Reading a nanobody against a charged, greasy helical face

How does a small protein hold on to a surface that is oily and charged at once? The target here, a DUF2508 family protein from Bacillaceae, poses that problem. The face in question is built from helices. Leucines, valines and alanines offer grease to cover, but lysines, arginines, glutamates and aspartates sit among them, so a binder must bury apolar surface while giving each nearby charge a suitable neighbour. The binder is a nanobody, a single antibody domain that usually grips through three loops, CDR1, CDR2 and CDR3, carried on a framework.

Structures and outcomes alike are computed: each effect comes from comparing a prediction model's interface scores, and nothing was measured in a laboratory.

The target chain reads: MKVEEVNMKMSTEDKLHVLQELREDIGEAAFRRAVAAVETKHILELMYYKGKRIERTELCNRVNLTLWGFGCEPMSYSWFRAWL
The starting nanobody reads: QVQLQESGGGLVQAGGSLRLSCAASGTISSSYYMGWYRQAPGKEREFVATIDNDGLTLYADSVKGRFTISRDNAKNTVYLQMNSLKPEDTAVYYCAVRQKSYSGSYYRYDYWGQGTQVTVSS

Here is the predicted structure of the unmutated complex.
Amino acid sequence: MKVEEVNMKMSTEDKLHVLQELREDIGEAAFRRAVAAVETKHILELMYYKGKRIERTELCNRVNLTLWGFGCEPMSYSWFRAWL
Amino acid sequence: QVQLQESGGGLVQAGGSLRLSCAASGTISSSYYMGWYRQAPGKEREFVATIDNDGLTLYADSVKGRFTISRDNAKNTVYLQMNSLKPEDTAVYYCAVRQKSYSGSYYRYDYWGQGTQVTVSS
Repeated sequence: MKVEEVNMKMSTEDKLHVLQELREDIGEAAFRRAVAAVETKHILELMYYKGKRIERTELCNRVNLTLWGFGCEPMSYSWFRAWL
Repeated sequence: QVQLQESGGGLVQAGGSLRLSCAASGTISSSYYMGWYRQAPGKEREFVATIDNDGLTLYADSVKGRFTISRDNAKNTVYLQMNSLKPEDTAVYYCAVRQKSYSGSYYRYDYWGQGTQVTVSS
């Protein structure tokens, strides 16, 4: 993994960690949306750095894996697409 | 160490506006949230708004649509624009920075300002 990719991953992990600590303050709905926003930005920045595109369904799937890891309800694809 | 200085509080009539500022000095990580909490007399401190270093904003439901958080990265300063103020917004407003330690510790590093009073008269 290139140095810049490592830095992007560590930055995203730190943000998600701090966001988890804010979870009780902001509430579950806001937390779920914030996790999705942070993860979506991270994945899109990685794809841009690599000169690659990602299908919106695959992006949604990856974001839902992160949401699963936090115990959050997954987003439907129709909701995710409209939310973008 | 991070030091925070709030400004912009005061007395305002209901329906009015105020803009709070919070200037941060010291070492801030590249992955942090700056924001505002408030505490009214006899009540628990409550979350108001936060913004991360990339511009992602989060608001308490009670202030959505009336308050706007923003930041100036060059000045390491966060602002809270408070419009359509209500007597229920009367509180001491605290600036906060929340970040993770880079030393591999699980210590949460929360930094707080001394607070600025906002009083909304009816």

Residues are numbered straight along each chain, not by an antibody scheme. The starting design is the first baseline, and the model cannot place it on the target with confidence. Each variant is compared with the baseline of its moment, and replaces it only if it is predicted to do better.

Take Tyr33Phe in CDR1 together with Tyr102Pro and Ser103Arg in CDR3. In the computational model, do these swaps tighten or loosen the complex? They tighten it, and all three carry forward. There are no trustworthy earlier contacts to compare, but Phe33 now lies against the target's Lys15, Val18, Leu19 and Leu22. Pro102 and Arg103 show no lasting contact. An aromatic ring without a hydroxyl plausibly suits this mostly apolar patch, though the three swaps came together and none can claim the gain.

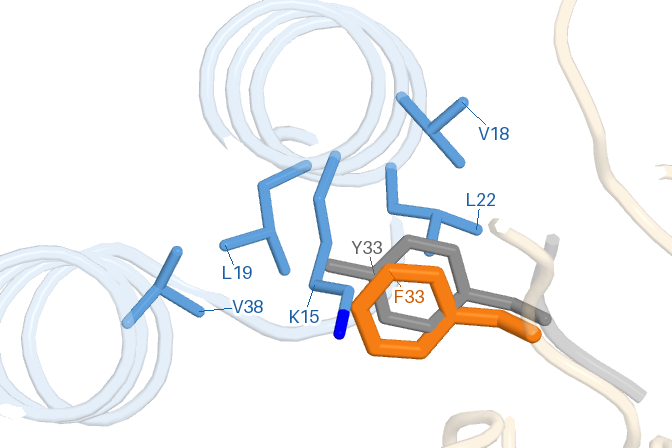
Close-up of Tyr33Phe, with the old side chain in gray, the new one in orange and the target's Lys15, Val18, Leu19, Leu22 and Val38 in blue. The close-ups each come from a single predicted structure, whose polar contacts are dashed; the discussion ignores those that don't recur across predictions.

Next come Ser31Phe in CDR1 and Arg98Asp in CDR3. Do they favour or disfavour binding? The prediction is that they disfavour it, by a wide margin, so the baseline stays. There, Ser31 hydrogen-bonds to the target's Ser11, while Arg98 lies on Leu22 and forms a salt bridge with Asp25. The variant has no reliable placement, so its own contacts are unknown. A likely factor is charge: Asp98 would bring a negative group towards the negative Asp25.

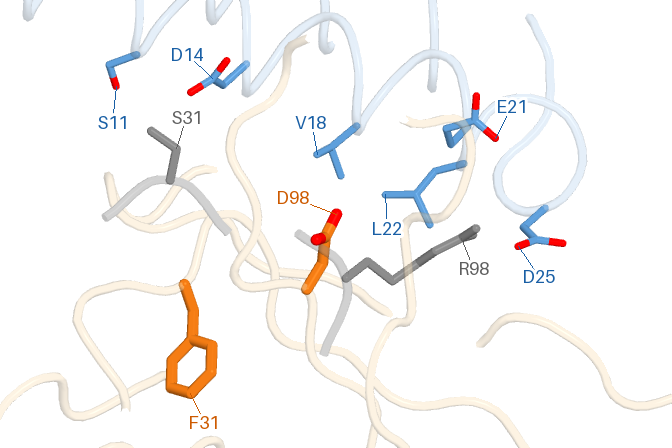
Close-up of Ser31Phe and Arg98Asp, laid onto the earlier design's pose, with the target's Ser11, Asp14, Val18, Glu21, Leu22 and Asp25.

Now try Asn53Gln and Leu58Tyr in CDR2, with Arg98Ser in CDR3. Does this variant bind more tightly than the baseline does? No, it is predicted to bind far less tightly, and it is set aside. In the baseline, Asn53 hydrogen-bonds to Lys15, Leu58 covers Ala34, and Arg98 pairs with Asp25. The model finds no dependable pose for the variant. Serine has no charge to offer Asp25, which may contribute, but the three swaps cannot be separated.

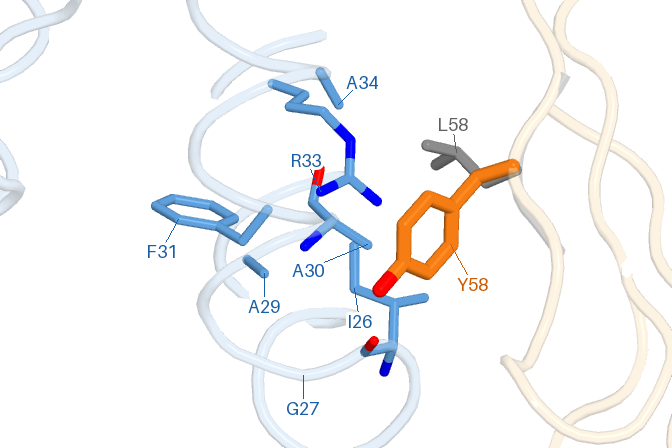
Close-up of Leu58Tyr, laid onto the earlier design's pose, with the target's Ile26, Gly27, Ala29, Ala30, Phe31, Arg33 and Ala34.

Here is a single swap, Lys100Ala in CDR3. Does it leave binding intact? Yes, and the prediction is that it improves it, so Ala100 joins the baseline. That may surprise you once you see the contacts: Lys100 had a salt bridge with the target's Asp14, whereas Ala100 only grazes Asp14 and Val18. The listed contacts do not explain the gain. They do show that a salt bridge is not automatically worth keeping.

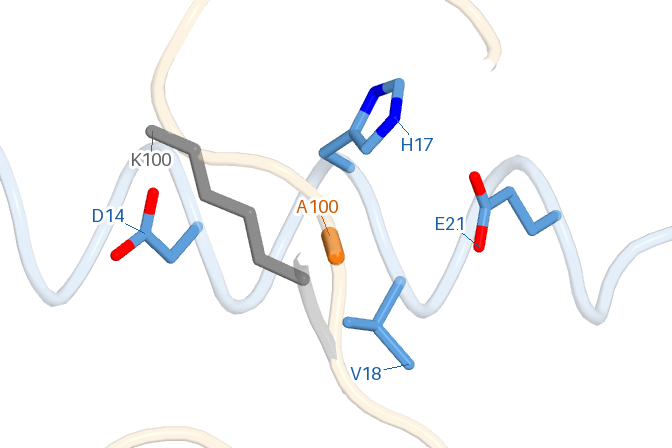
Close-up of Lys100Ala, with the target's Asp14, His17, Val18 and Glu21.

Consider Ser30Met in CDR1, Leu58Lys in CDR2 and Tyr107Lys in CDR3. Relative to the baseline, is this a tighter or a looser binder? Looser, by a large predicted margin, and the baseline holds. Leu58 was resting on Ile26 and Ala34, Tyr107 was only brushing His17 and Glu21, and Ser30 had no steady partner. The new complex cannot be placed confidently. One reasonable suspicion is Lys58, which puts a charge where an apolar side chain had met apolar neighbours.

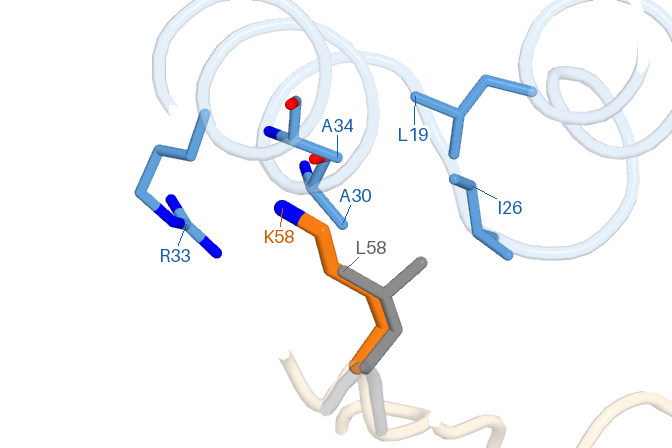
Close-up of Leu58Lys, laid onto the earlier design's pose, with the target's Leu19, Ile26, Ala30, Arg33 and Ala34.

What of Phe33Lys in CDR1 with Tyr106His in CDR3: are they tolerated without loss of affinity? No, the model expects a large loss, and neither swap is kept. Phe33 had been covering Lys15, Val18, Leu19 and Leu22, while Tyr106 made only a glancing contact with Glu21. No confident pose emerges for the pair. Lys33 would probably suffer twice, giving up apolar cover and bringing a positive charge near Lys15.

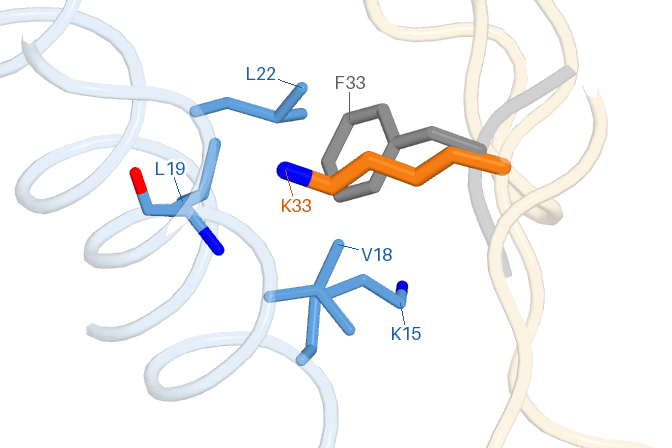
Close-up of Phe33Lys, laid onto the earlier design's pose, with the target's Lys15, Val18, Leu19 and Leu22.

Suppose Ser31Met in CDR1 is joined by Asp52Trp in CDR2. Does the modelled complex tighten or loosen? It loosens greatly, and the baseline is unchanged. This time the variant can be placed, but in a shifted pose. Trp52 gains contact with Met10, Lys15, Val18 and Leu19, and the binder's Tyr32 reaches Met10. Against that, Asp52 loses its salt bridge with Lys15, Ser31 its hydrogen bonds to Ser11, Phe33 its hold on Lys15 and Leu19, and Leu56 its contact with Ala34. The added bulk at 52 may be what displaces its neighbours.

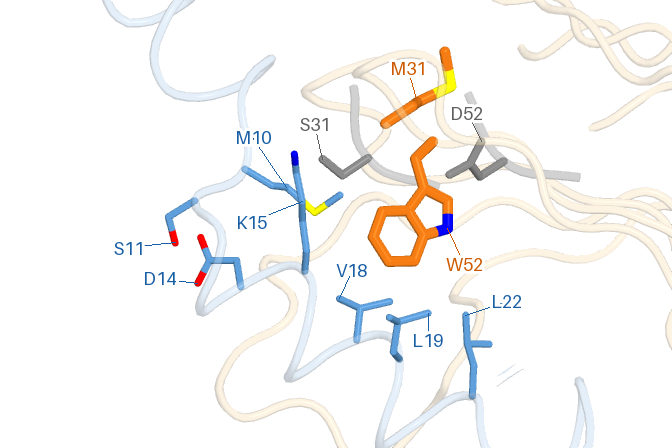
Close-up of Ser31Met and Asp52Trp, with the target's Met10, Ser11, Asp14, Lys15, Val18, Leu19 and Leu22.

Position 31 returns, now as Ser31Ile beside Tyr32Asn, both in CDR1. Do these swaps favour binding or disfavour it? They favour it, according to the model, and both enter the baseline. Ser31 gives up its hydrogen bonds to Ser11, one of them to that residue's backbone, and Ile31 instead lies across Ser11, Asp14 and Lys15. Residue 32 has no steady contact before or after, and Arg98 additionally touches Val18. The broader apolar cover from isoleucine may outweigh the lost hydrogen bonds, although Tyr32Asn was never tested apart from it.

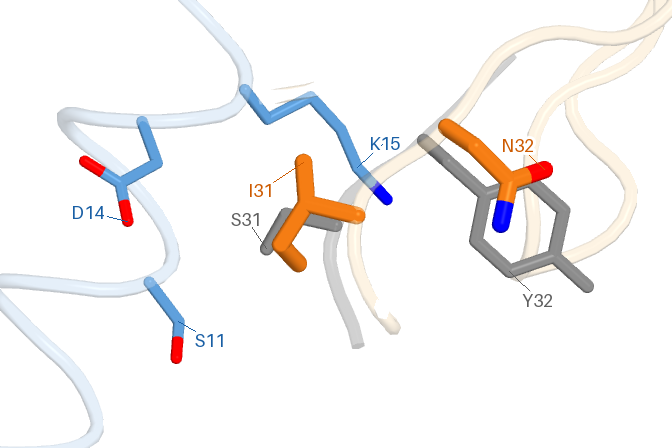
Close-up of Ser31Ile and Tyr32Asn, with the target's Ser11, Asp14 and Lys15.

Does a variant with Asp52Glu in CDR2 and Ala100Tyr in CDR3 bind more tightly than the baseline? No, much less tightly in the prediction, so Asp52 and Ala100 remain. Asp52 was bridging to Lys15, and Ala100 was lightly touching Asp14 and Val18. The variant's pose is unreliable. Glutamate keeps the negative charge, so charge alone cannot account for the result; both new side chains are larger, and size may matter at either position.

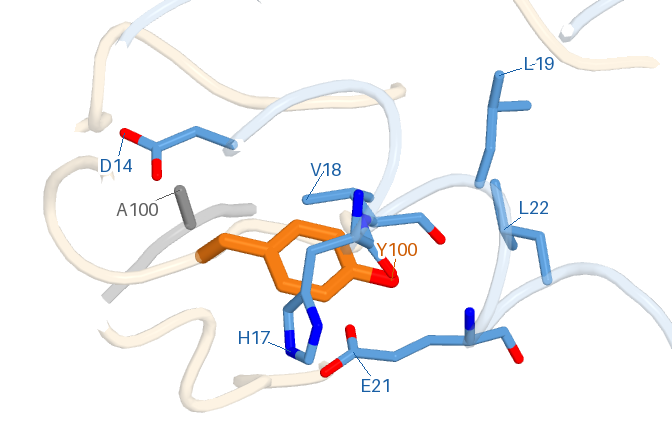
Close-up of Ala100Tyr, laid onto the earlier design's pose, with the target's Asp14, His17, Val18, Leu19, Glu21 and Leu22.

Two CDR2 swaps follow, Asp52Ser and Leu56Val. Do they leave binding intact? No, they are predicted to impair it severely, and the baseline stands. Asp52 was paired with Lys15, and Leu56 was resting on Ala34. With no trusted pose, the replacement contacts cannot be read. Serine is uncharged and cannot form that salt bridge, a plausible part of the loss, but the swap from leucine to valine is tangled up with it.

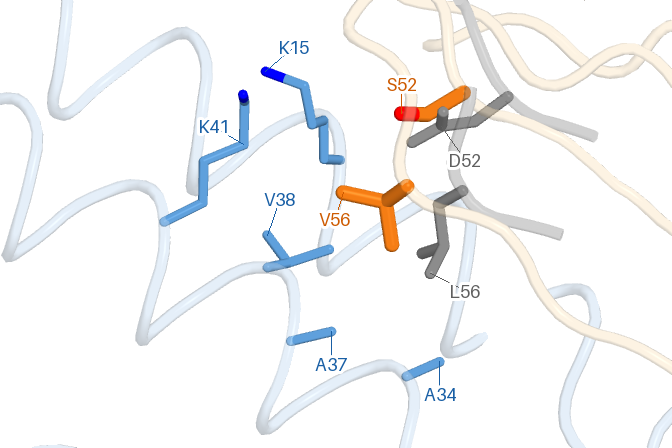
Close-up of Asp52Ser and Leu56Val, with the target's Lys15, Ala34, Ala37, Val38 and Lys41.

Ile28Leu in CDR1, Asn53Ser in CDR2 and Tyr107Arg in CDR3 arrive together. Is the result a tighter or a looser predicted binder? Looser, by a wide margin, and none of the three is adopted. The pose shifts, and none of the new side chains keeps a steady contact. Only Asn53 had one beforehand, a hydrogen bond to Lys15. Losing it may matter, but the contacts do not show what moves the whole binder.

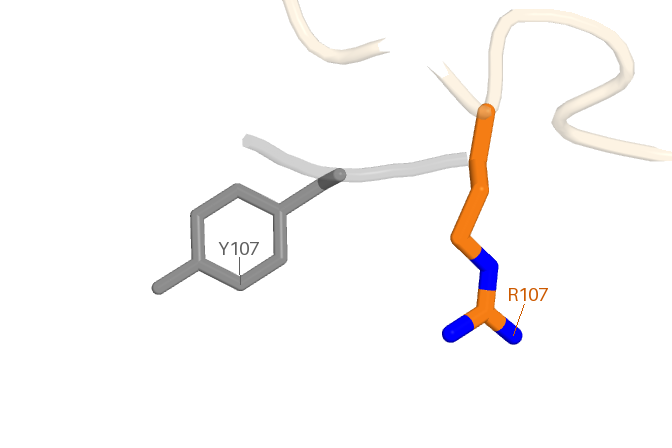
Close-up of Tyr107Arg, with the old binder laid onto the new pose and no target residue close enough to be drawn.

Are Leu56Phe in CDR2 and Gln99Leu in CDR3 tolerated without loss of affinity? No, a large loss is predicted, and the baseline goes on as before. What was at stake looks modest: Leu56 lay on Ala34, and Gln99 barely met Val18. The model does not settle on a pose for the variant. Phenylalanine may be too bulky for leucine's place, but these few contacts do not really explain so large an effect.

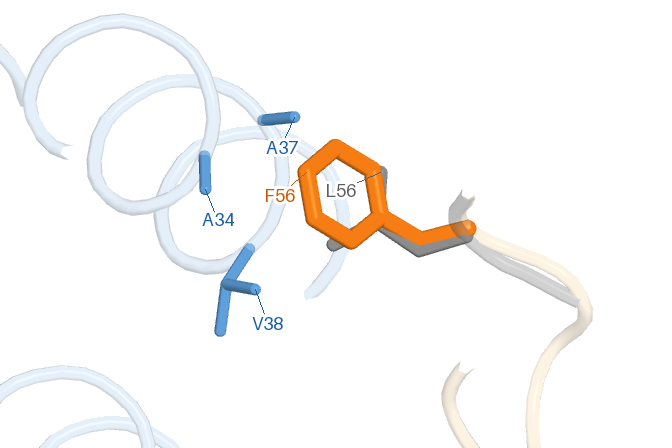
Close-up of Leu56Phe, laid onto the earlier design's pose, with the target's Ala34, Ala37 and Val38.

Now Asp52Asn in CDR2 is combined with Arg98Tyr and Tyr109Ser in CDR3. Does the modelled complex tighten or loosen? It loosens dramatically, and the swaps are dropped. The baseline has Asp52 paired with Lys15 and Arg98 with Asp25; Arg98 also hydrogen-bonds to the backbone of Glu21 and covers Val18 and Leu22, while Tyr109 lies on Glu21. The variant lacks a confident placement. Neither asparagine nor tyrosine carries the charge needed for those two salt bridges, which is the likeliest reading.

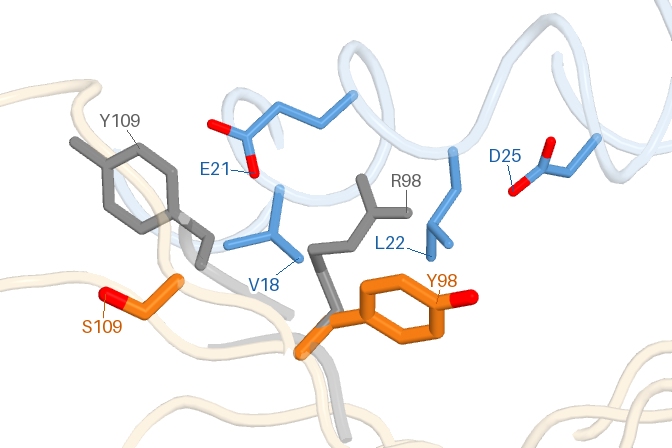
Close-up of Arg98Tyr and Tyr109Ser, laid onto the earlier design's pose, with the target's Val18, Glu21, Leu22 and Asp25.

Would Phe33Trp in CDR1, with Arg98Leu and Tyr109Asp in CDR3, favour binding? The model says it disfavours binding strongly, so the baseline is retained. Phe33 had its four-residue patch, Arg98 its salt bridge with Asp25, and Tyr109 its contact with Glu21. Nothing reliable can be said of the new contacts. Leucine could still cover grease but cannot answer Asp25's charge, a probable cost; whether tryptophan would be acceptable by itself remains unknown.

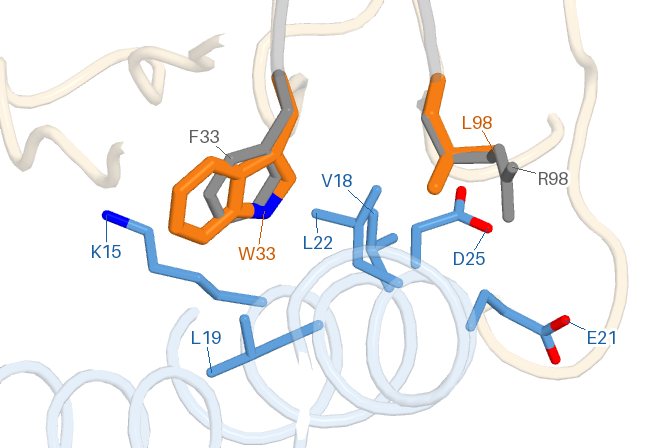
Close-up of Phe33Trp and Arg98Leu, with the target's Lys15, Val18, Leu19, Glu21, Leu22 and Asp25.

Asn53Ser in CDR2 now comes alone. Does this variant bind more tightly than the baseline? No, less tightly in the prediction, a plain loss rather than a collapse, and Asn53 stays. Its hydrogen bond to Lys15 disappears, leaving Ser53 with a faint contact there. Arg98 also loses its hydrogen bond to the backbone of Glu21. Serine's shorter side chain probably reaches Lys15 less well. With only one swap made, the effect belongs to position 53.

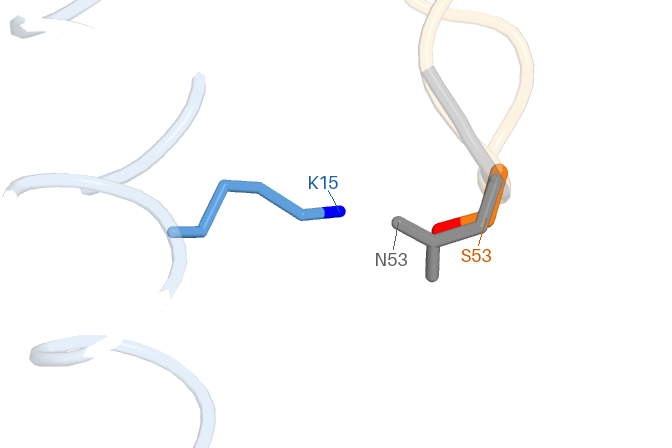
Close-up of Asn53Ser, with the target's Lys15.

Keep Asn53Ser and add Arg98Ser and Gln99Leu in CDR3. Is binding left intact? No, it is badly impaired in the model, and the baseline survives again. Asn53's bond to Lys15 is at risk as before, along with Arg98's links to Asp25, Glu21, Val18 and Leu22, and Gln99's slight touch on Val18. The pose is no longer dependable. Since Asn53Ser alone cost less, the extra damage seems to come with the added pair, perhaps through the charge lost at 98.

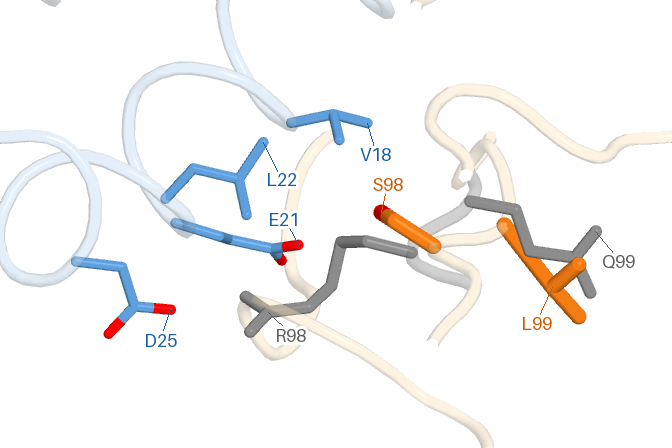
Close-up of Arg98Ser and Gln99Leu, laid onto the earlier design's pose, with the target's Val18, Glu21, Leu22 and Asp25.

Three CDR3 swaps come next: Gly104Tyr, Tyr109Thr and Asp110Glu. Is the variant a tighter or a looser binder than the baseline? Tighter, the model predicts, and all three are carried forward. Yet Thr109 touches Glu21 less than Tyr109 did, and residues 104 and 110 have no steady target contact before or after. The visible gain is next door, where Arg103 forms a salt bridge with Glu13. Those opposite charges may help explain the improvement, but no single swap can be credited.

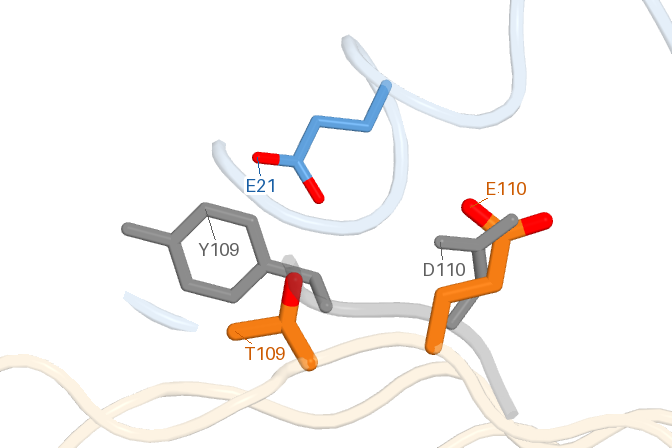
Close-up of Tyr109Thr and Asp110Glu, with the target's Glu21.

Can Ile31Ser in CDR1, with Asp52Met and Leu58Ile in CDR2, be tolerated without loss of affinity? No, some affinity is predicted to be lost, plainly though not drastically, and the baseline keeps its residues. Ser31 touches only Asp14. Met52 lies on Lys15 and Val38 but has no salt bridge, while Ile58 keeps Ala34 and adds Ile26. Elsewhere Phe33 leaves Lys15, and Arg103 loses both its packing on Met10 and its hydrogen bond to that residue's backbone. The missing charge at 52 may weigh more than the new apolar contact.

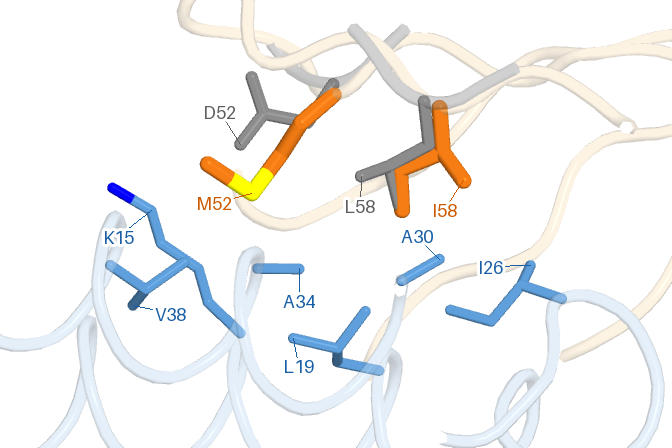
Close-up of Asp52Met and Leu58Ile, with the target's Lys15, Leu19, Ile26, Ala30, Ala34 and Val38.

Finally, Phe33Tyr in CDR1 joins Ala100Pro and Arg108Val in CDR3. Does the modelled complex tighten or loosen? It loosens by a wide margin, and the baseline is kept. Locally, things look richer: Tyr33 keeps its patch and adds a hydrogen bond to the backbone of Lys15, Pro100 touches Asp14 and Val18, Val108 meets His17, Val18 and Glu21, and the backbone of Tyr106 hydrogen-bonds to His17. But Arg103 loses its contacts with Met10 and its salt bridge with Glu13. That loss of charge pairing may contribute, since more contacts elsewhere do not rescue the prediction.

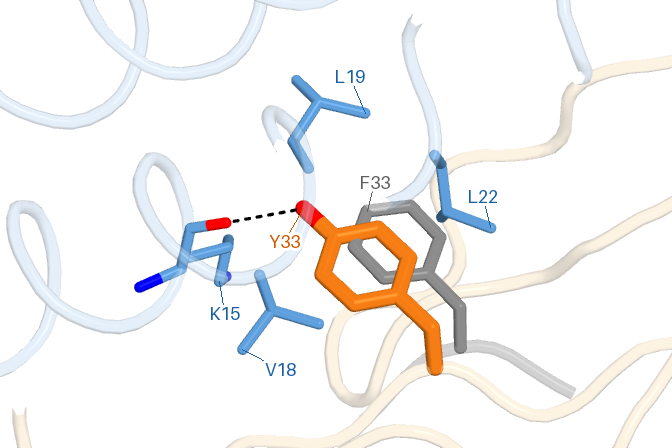
Close-up of Phe33Tyr, with the target's Lys15, Val18, Leu19 and Leu22.

The best design overall is therefore the one that gained Gly104Tyr, Tyr109Thr and Asp110Glu, on top of Tyr33Phe, Tyr102Pro, Ser103Arg, Lys100Ala, Ser31Ile and Tyr32Asn. It is predicted to bind far better than the start, in a confident pose.

The final nanobody reads: QVQLQESGGGLVQAGGSLRLSCAASGTISSINFMGWYRQAPGKEREFVATIDNDGLTLYADSVKGRFTISRDNAKNTVYLQMNSLKPEDTAVYYCAVRQASPRYSYYRTEYWGQGTQVTVSS

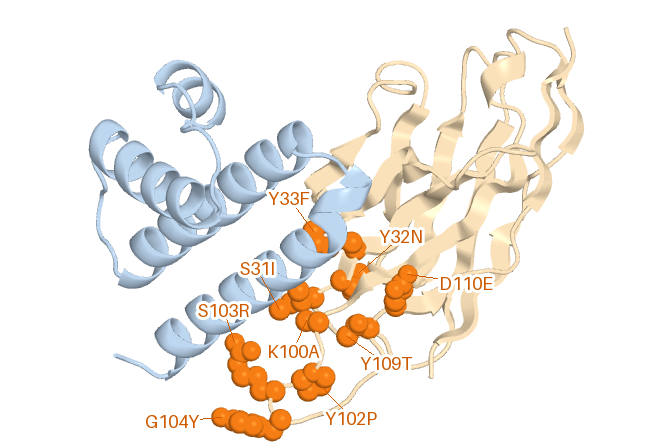
The whole final complex, with the target in pale blue, the binder in pale orange and the side chains that differ from the start as orange spheres.

What does this target want from a binder? The predictions favor apolar cover flanked by well-placed charges. At 33, phenylalanine covers Lys15, Val18, Leu19 and Leu22; lysine, tryptophan and tyrosine appear only in losing combinations. At 31, isoleucine is favored, again only as part of a set. Leucines at 56 and 58 rest on Ala34, and every replacement tried sat in a losing variant.

Charge needs equal care. Asp52 pairs with Lys15, and none of its five replacements, glutamate included, appeared in a winner. Asp54, never varied, pairs with Lys15 and Lys41. Arg98 answers Asp25, and Arg103 answers Glu13 and Asp14. Asn53 should keep its hydrogen bond to Lys15, the clearest of these lessons because serine was tested there alone. In the framework, Tyr37 and Phe47 add contacts around Asp25 and Ile26.

What should be avoided? The predictions speak against a positive charge at 33 or 58, a negative one at 98, and bulk at 52, though each came with other swaps. Alanine is favored over lysine at 100, despite the lost salt bridge, so judge a contact by how the whole complex fares. Lys64 also sits near the target's Arg33, a like-charge pairing that no variant has tested.